Predicted effects of interface mutations in a nanobody against the Corallincola Hpt domain-containing protein

The target was an Hpt domain-containing protein from Corallincola, possibly one domain of a longer chain. Hpt domains relay phosphoryl groups in bacterial signalling. The structures and binding effects reported here were all computed, not measured, and however plausible they look, they remain predictions. The binder was a nanobody, and both chains are numbered sequentially from their first residue.

Target sequence: MNTSCLSEETLEKLLADTGIALWPQLRTCFIDEAQSRVEALSNCSNDRQLLLRESHTLCTSGATFGAIVLSECAGRIEGLALAGSPEEINELIAQLERLWQQTQSELLAYQPKEP

Starting nanobody sequence: QVQLVESGGGSVQAGGSLRLSCAASGRISSILLSAWFRQAPGKERENVAVILSSGGSTYYAESVKGRFTISRDNAKNTVYLQMNSLKPEDTAVYYCAALILVPGGGGRSFFPFYWGQGTQVTVSS

The site was a helical surface of the target. It offered greasy side chains (Leu22, Leu26, Cys29, Phe65), polar ones (Thr18, Gln25, Thr28, Thr57, Thr60, Ser61) and charged ones (Asp17, Asp32, Glu33, Arg37, Glu78). In the starting pose, binder Leu32 and Leu33 in CDR1, Val50, Leu52 and Tyr59 in CDR2, and Leu99 and Phe113 in CDR3 rested against this surface. Framework residues Arg45 and Trp115 hydrogen-bonded to target Asp17. This nanobody was the first incumbent.

The first mutant combined L32H and F111S. Binder Leu32, in CDR1, had sat against target Cys29 and Glu33, while Phe111, in CDR3, had only grazed Thr64. The result was a predicted loss, and the incumbent stayed. The pose moved, His32 made only slight contact with target Ser61, Ser111 had no lasting contact, and Trp115 lost its hydrogen bond to Asp17. The loss of leucine's contacts probably contributed, but the pair leaves each mutation's share open.

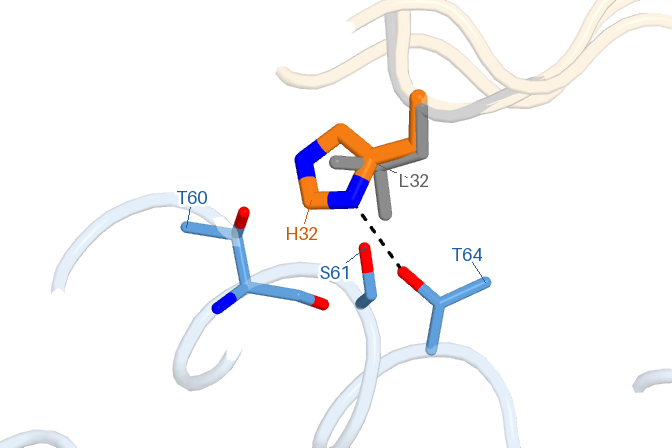
L32H with the old binder laid onto the new pose, near target Thr60, Ser61 and Thr64; the old side chain is gray, the new one orange and the target's residues blue. The close-ups each come from a single predicted structure, whose polar contacts are dashed; the description keeps to bonds found in a majority of the models.

F113T replaced a CDR3 phenylalanine that had lain against target Thr18. A large predicted loss followed, so the incumbent was kept. The mutant's placement was too uncertain to read contacts from. Threonine is smaller and more polar than phenylalanine, and probably could not fill the same space.

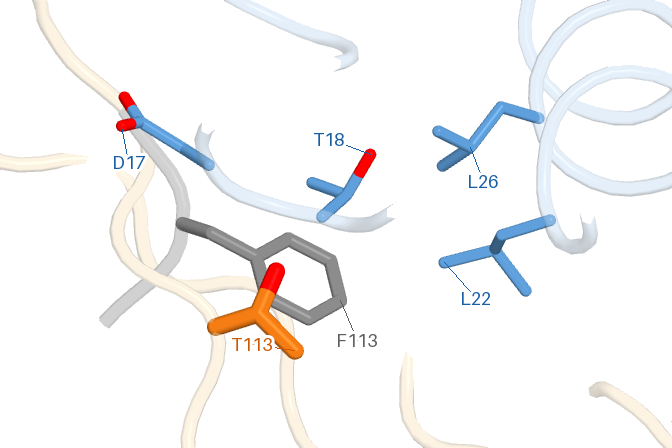
F113T, with target Asp17, Thr18, Leu22 and Leu26.

The next mutant paired S29D in CDR1 with L101R in CDR3. Binder Ser29 had made no lasting contact, and Leu101 had only brushed target Thr57. There was no predicted change, and neither mutation was carried forward. The pose differed, yet neither Asp29 nor Arg101 settled against the target, so the contacts do not explain why binding was expected to hold.

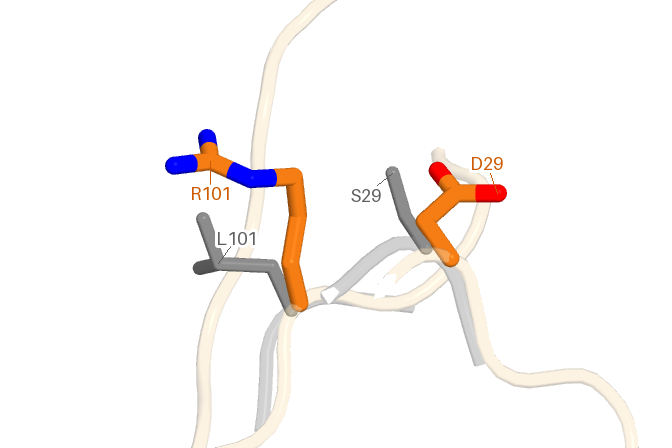
S29D and L101R with the old binder laid onto the new pose; no target residue is close enough to be drawn.

L52F and Y59Q were made together in CDR2. Binder Leu52 had covered target Gln25 and Thr28, and Tyr59 had also rested on Gln25. This mutant showed a predicted loss and was set aside. No reliable new contacts could be assigned. Phenylalanine's extra size or the missing tyrosine ring may have been at fault, but the pair cannot say which.

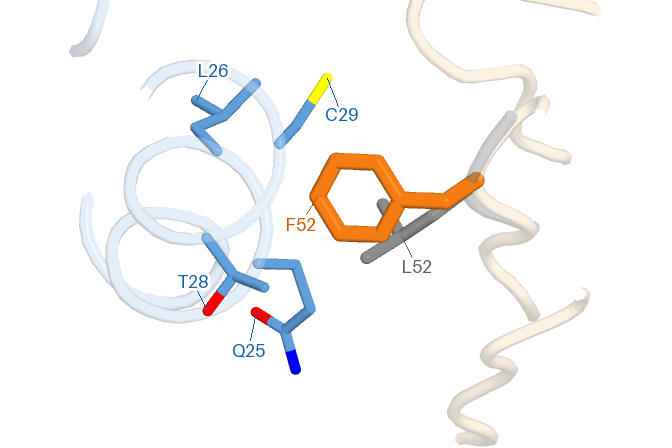
L52F laid onto the earlier design's pose, with target Gln25, Leu26, Thr28 and Cys29.

L33G removed a CDR1 side chain that had nestled among target Gln25, Leu26 and Cys29. The predicted loss was large, and the incumbent remained. The pose could not be trusted in detail. Glycine has no side chain to cover this partly greasy patch, which is the likely reason.

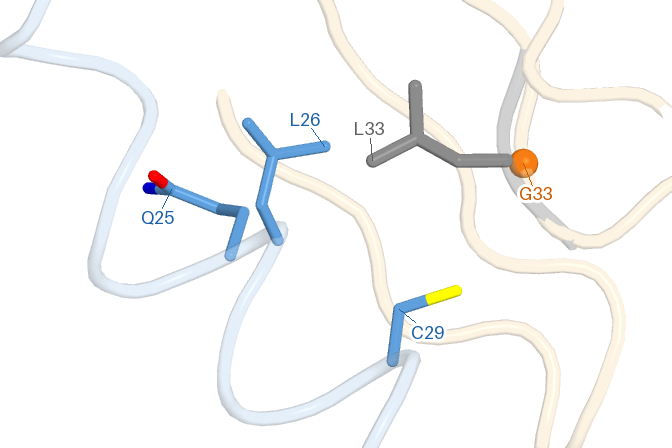
L33G laid onto the earlier design's pose, with target Gln25, Leu26 and Cys29.

L32I exchanged one greasy CDR1 side chain for another of equal size but different shape. Binder Leu32 had touched target Cys29 and Glu33. Here too a loss was predicted, and the mutation was dropped. The pose moved, leaving Ile32 with light contact to Thr64. Binder Phe37 and Asn47 gained contact with Leu22, and Leu52 with Cys29, but Leu33 left Gln25, and Arg45 and Trp115 lost their hydrogen bonds to Asp17. Those losses probably outweighed the gains.

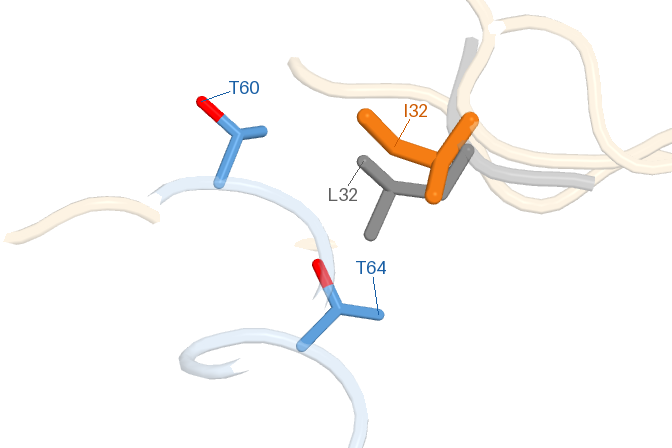
L32I with the old binder laid onto the new pose, near target Thr60 and Thr64.

S30R in CDR1 was combined with P112G in CDR3. Neither binder Ser30 nor Pro112 had made lasting contact with the target. The mutant gave a predicted gain and became the incumbent. Arg30 formed a salt bridge with target Glu33, although it also sat near the like-charged Arg37. Gly112 still touched nothing, while the backbone of Ser109 hydrogen-bonded to Thr60 and Phe110 came to rest on that same threonine. The new salt bridge is a plausible source of the gain, but P112G was not tested apart from it.

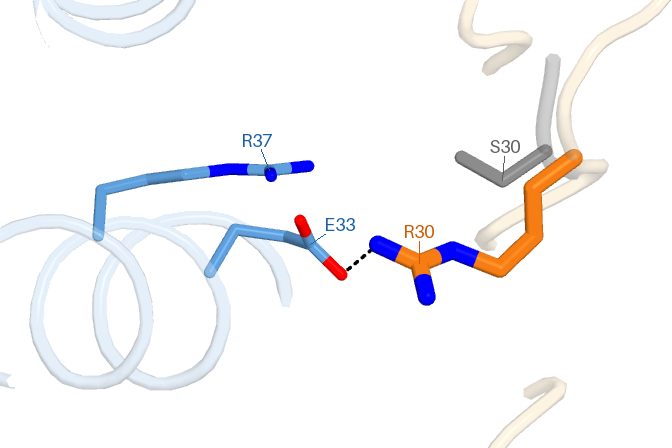
S30R with the old binder laid onto the new pose, near target Glu33 and Arg37.

R108A tested a CDR3 arginine that, in the new incumbent, lay over target His56 and formed a salt bridge with Glu78. The outcome was no predicted change, and Arg108 was retained. Ala108 still touched His56. Phe111 gained contact with target Phe30, while Phe110 lost Thr60. The salt bridge therefore seemed to add little, perhaps because the rest of the interface compensated.

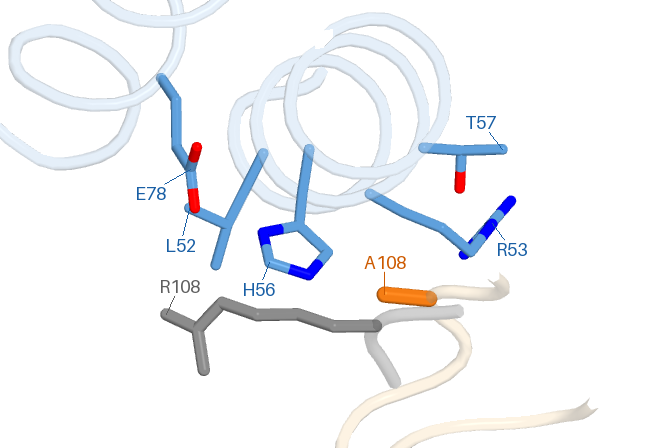
R108A, with target Leu52, Arg53, His56, Thr57 and Glu78.

F110L changed the neighboring CDR3 phenylalanine, which had rested on target Thr60. The mutant suffered a predicted loss and did not replace the incumbent. Leu110 kept its hold on Thr60, and the backbone of Ser109 gained a hydrogen bond to His56. The listed contacts do not account for the loss; the missing aromatic ring is only a possible cause.

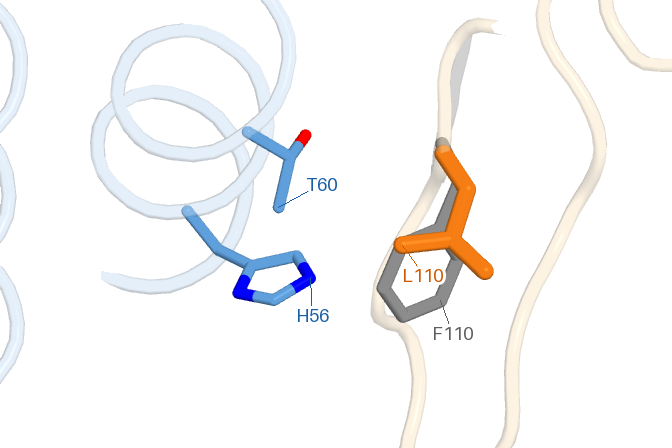
F110L, with target His56 and Thr60.

V50Y enlarged a CDR2 valine that had packed against target Leu22 and Gln25. A large loss was predicted, and valine stayed. Tyr50 kept both contacts and added a hydrogen bond to Gln25, and the backbone of Ser109 gained one to His56. Elsewhere, however, Leu33 came away from Leu26, Leu52 from Gln25, and Trp115 lost its hydrogen bond to Asp17. Tyrosine's bulk probably disturbed its neighbors by more than its own bond repaid.

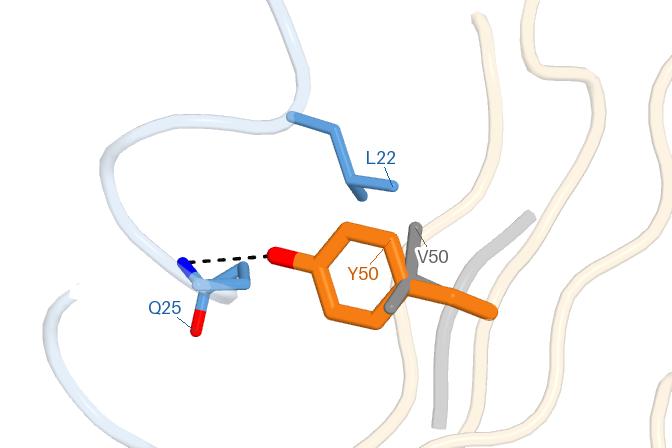
V50Y, with target Leu22 and Gln25.

F111L returned to the CDR3 position that had earlier been changed to serine. In the incumbent, binder Phe111 contacted target Glu33, Ser61, Thr64 and Phe65. This mutation brought a predicted gain and was carried forward. Leu111 kept Ser61 and Phe65, and its backbone hydrogen-bonded to Thr64. Leu101 also reached Thr57, and Phe113 reached Leu26. The smaller greasy side chain probably let the surrounding loop settle more closely.

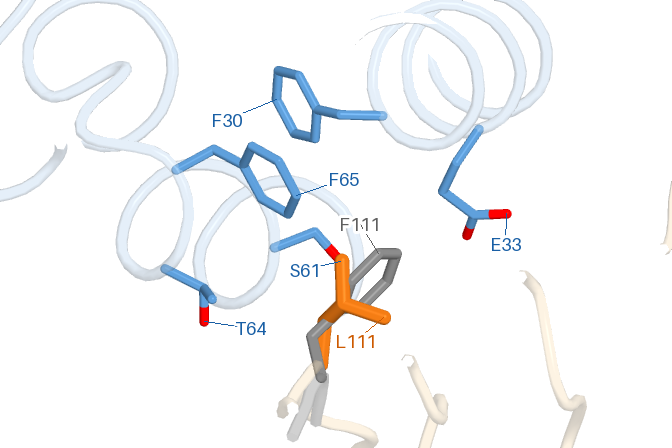
F111L, with target Phe30, Glu33, Ser61, Thr64 and Phe65.

L33N and Y59T were then introduced together. Binder Leu33 had contacted target Gln25, Leu26 and Cys29, and Tyr59 had covered Gln25. The predicted loss was large, and the incumbent was unchanged. Neither new side chain could be placed reliably. Polar asparagine probably suited the greasy part of the patch poorly, but this pair alone could not separate the two effects.

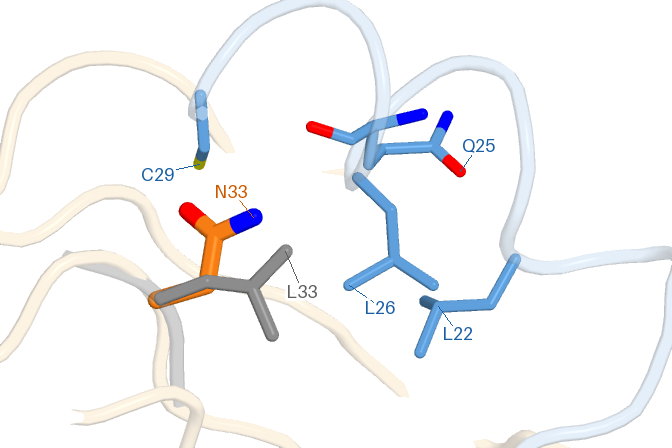
L33N from the double mutant, laid onto the earlier design's pose, with target Leu22, Gln25, Leu26 and Cys29.

L33N was next made alone, with Tyr59 intact and Leu33 starting from the same three contacts. Again there was a large predicted loss, and leucine was kept. The placement was still unreliable. L33N was thus enough to cause a large loss by itself, consistent with a need for a greasy side chain; what Y59T added remained unknown.

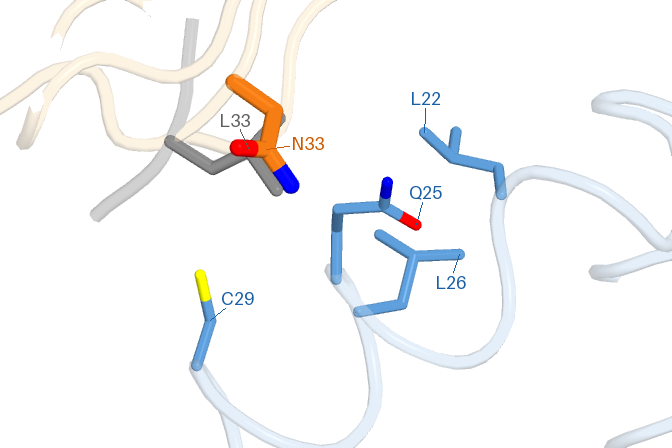
L33N as a single mutation, with target Leu22, Gln25, Leu26 and Cys29.

S29F in CDR1 was joined with S54K in CDR2. Binder Ser29 had no lasting contact, and Ser54 only skimmed target Asp32. The pair produced a predicted gain and became the incumbent. Phe29 still made no lasting contact, and Lys54 touched Asp32 as lightly as serine had. Lysine's positive charge may suit the acidic Asp32, but the contacts do not explain the gain, nor can it be assigned to either mutation.

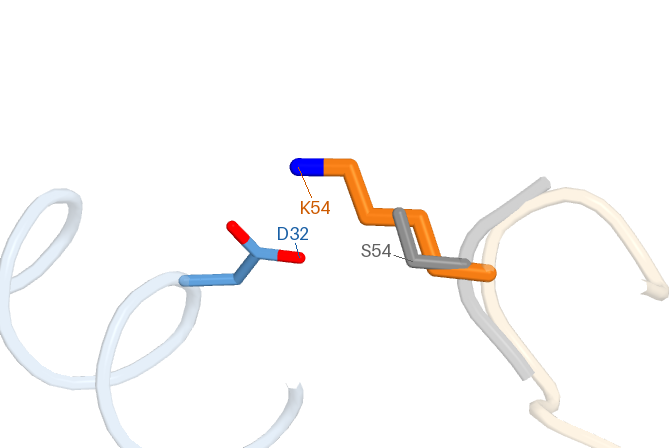
S54K, with target Asp32.

L99I altered a CDR3 leucine that had packed against target Phe65. The mutant showed a large predicted loss and was rejected. Ile99 made only faint contact with Leu26, Cys29 and Phe65. Binder Leu52 exchanged Gln25 for Thr28, and Phe113 lost Leu22 and Leu26. Since both side chains are greasy and equal in size, the difference in shape is the likelier cause.

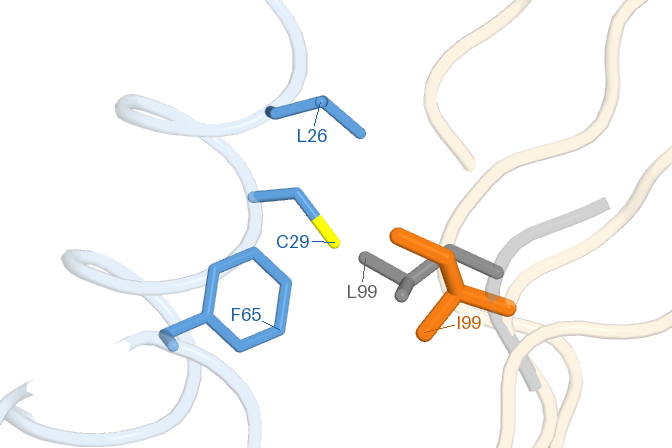
L99I, with target Leu26, Cys29 and Phe65.

L52I in CDR2 was paired with L111K in CDR3. Binder Leu52 had rested on target Gln25; Leu111 had covered Ser61 and Phe65, with a backbone hydrogen bond to Thr64. The predicted loss was again large, and both leucines were retained. The pose moved: Ile52 met Cys29, Lys111 held no lasting contact, Val50 lost Leu22 and Gln25, and Leu101 lost Thr57. A charged lysine probably fitted poorly beside Phe65, but L52I may have contributed.

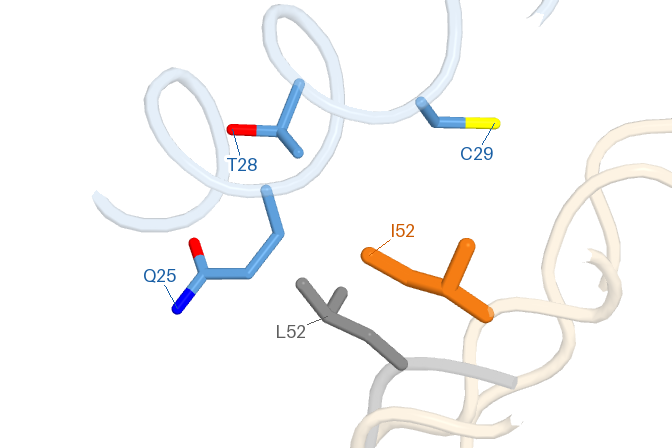
L52I, with target Gln25, Thr28 and Cys29.

L32P in CDR1 was combined with G107S in CDR3. Binder Leu32 had touched target Cys29 and Glu33, whereas Gly107 had no lasting contact. No change in binding was predicted, and the incumbent stood. Pro32 preserved both contacts, Ser107 gained contact with the target's own Leu52 and Arg53, and Arg30 packed against Glu33. Keeping the contacts at position 32 may explain why nothing was lost, although the added ones brought no visible benefit.

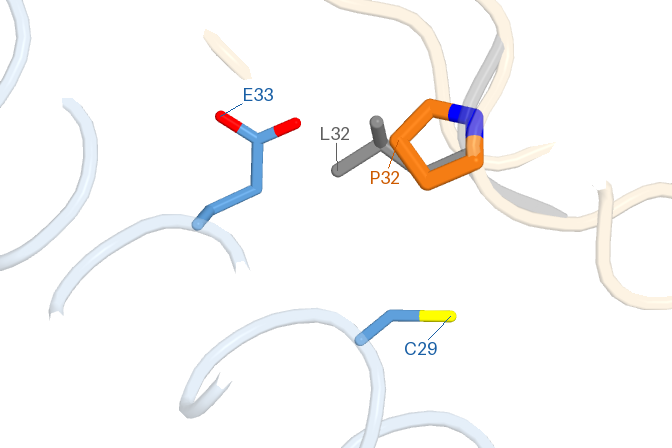
L32P, with target Cys29 and Glu33.

The best design overall was therefore the mutant that added S29F and S54K to S30R, P112G and F111L. Its predicted binding was far better than that of the starting nanobody, and its interface was modelled with confidence.

Final nanobody sequence: QVQLVESGGGSVQAGGSLRLSCAASGRIFRILLSAWFRQAPGKERENVAVILSKGGSTYYAESVKGRFTISRDNAKNTVYLQMNSLKPEDTAVYYCAALILVPGGGGRSFLGFYWGQGTQVTVSS

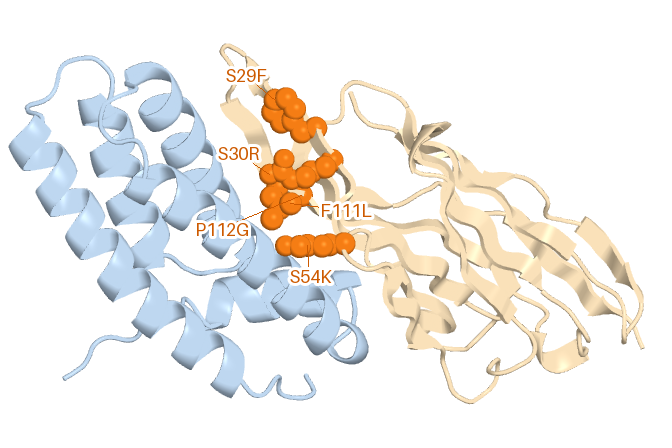
The whole final complex, with the target pale blue, the binder pale orange and the side chains that differ from the start shown as orange spheres.

Taken together, the predictions favor a binder with a closely fitted greasy core. Leu33 should stay greasy to cover target Gln25, Leu26 and Cys29, since both glycine and asparagine were costly. Leu99 should remain leucine against Phe65, and Phe113 should remain a large aromatic beside Thr18, Leu22 and Leu26. Val50 should stay small. At position 111, leucine was favored over phenylalanine; serine and lysine appeared only in losing pairs. At position 32, the better-scoring choices kept contact with Cys29 and Glu33, as leucine and proline did. Phe110 is best kept, though the reason is unclear.

Around this core, a positive charge at position 30 may help by pairing with Glu33, and lysine at 54 may suit Asp32, but both came with a second mutation. The salt bridge from Arg108 to Glu78 looked dispensable. Leu52 and Tyr59, both over Gln25, were changed only in combination, so keeping them is the cautious choice. Trp115 was never mutated, but its hydrogen bond to Asp17 was missing in several losing mutants and seems worth preserving. The main things to avoid are polar or missing side chains at position 33, added bulk at 50, and the assumption that isoleucine can stand in for leucine at 32 or 99.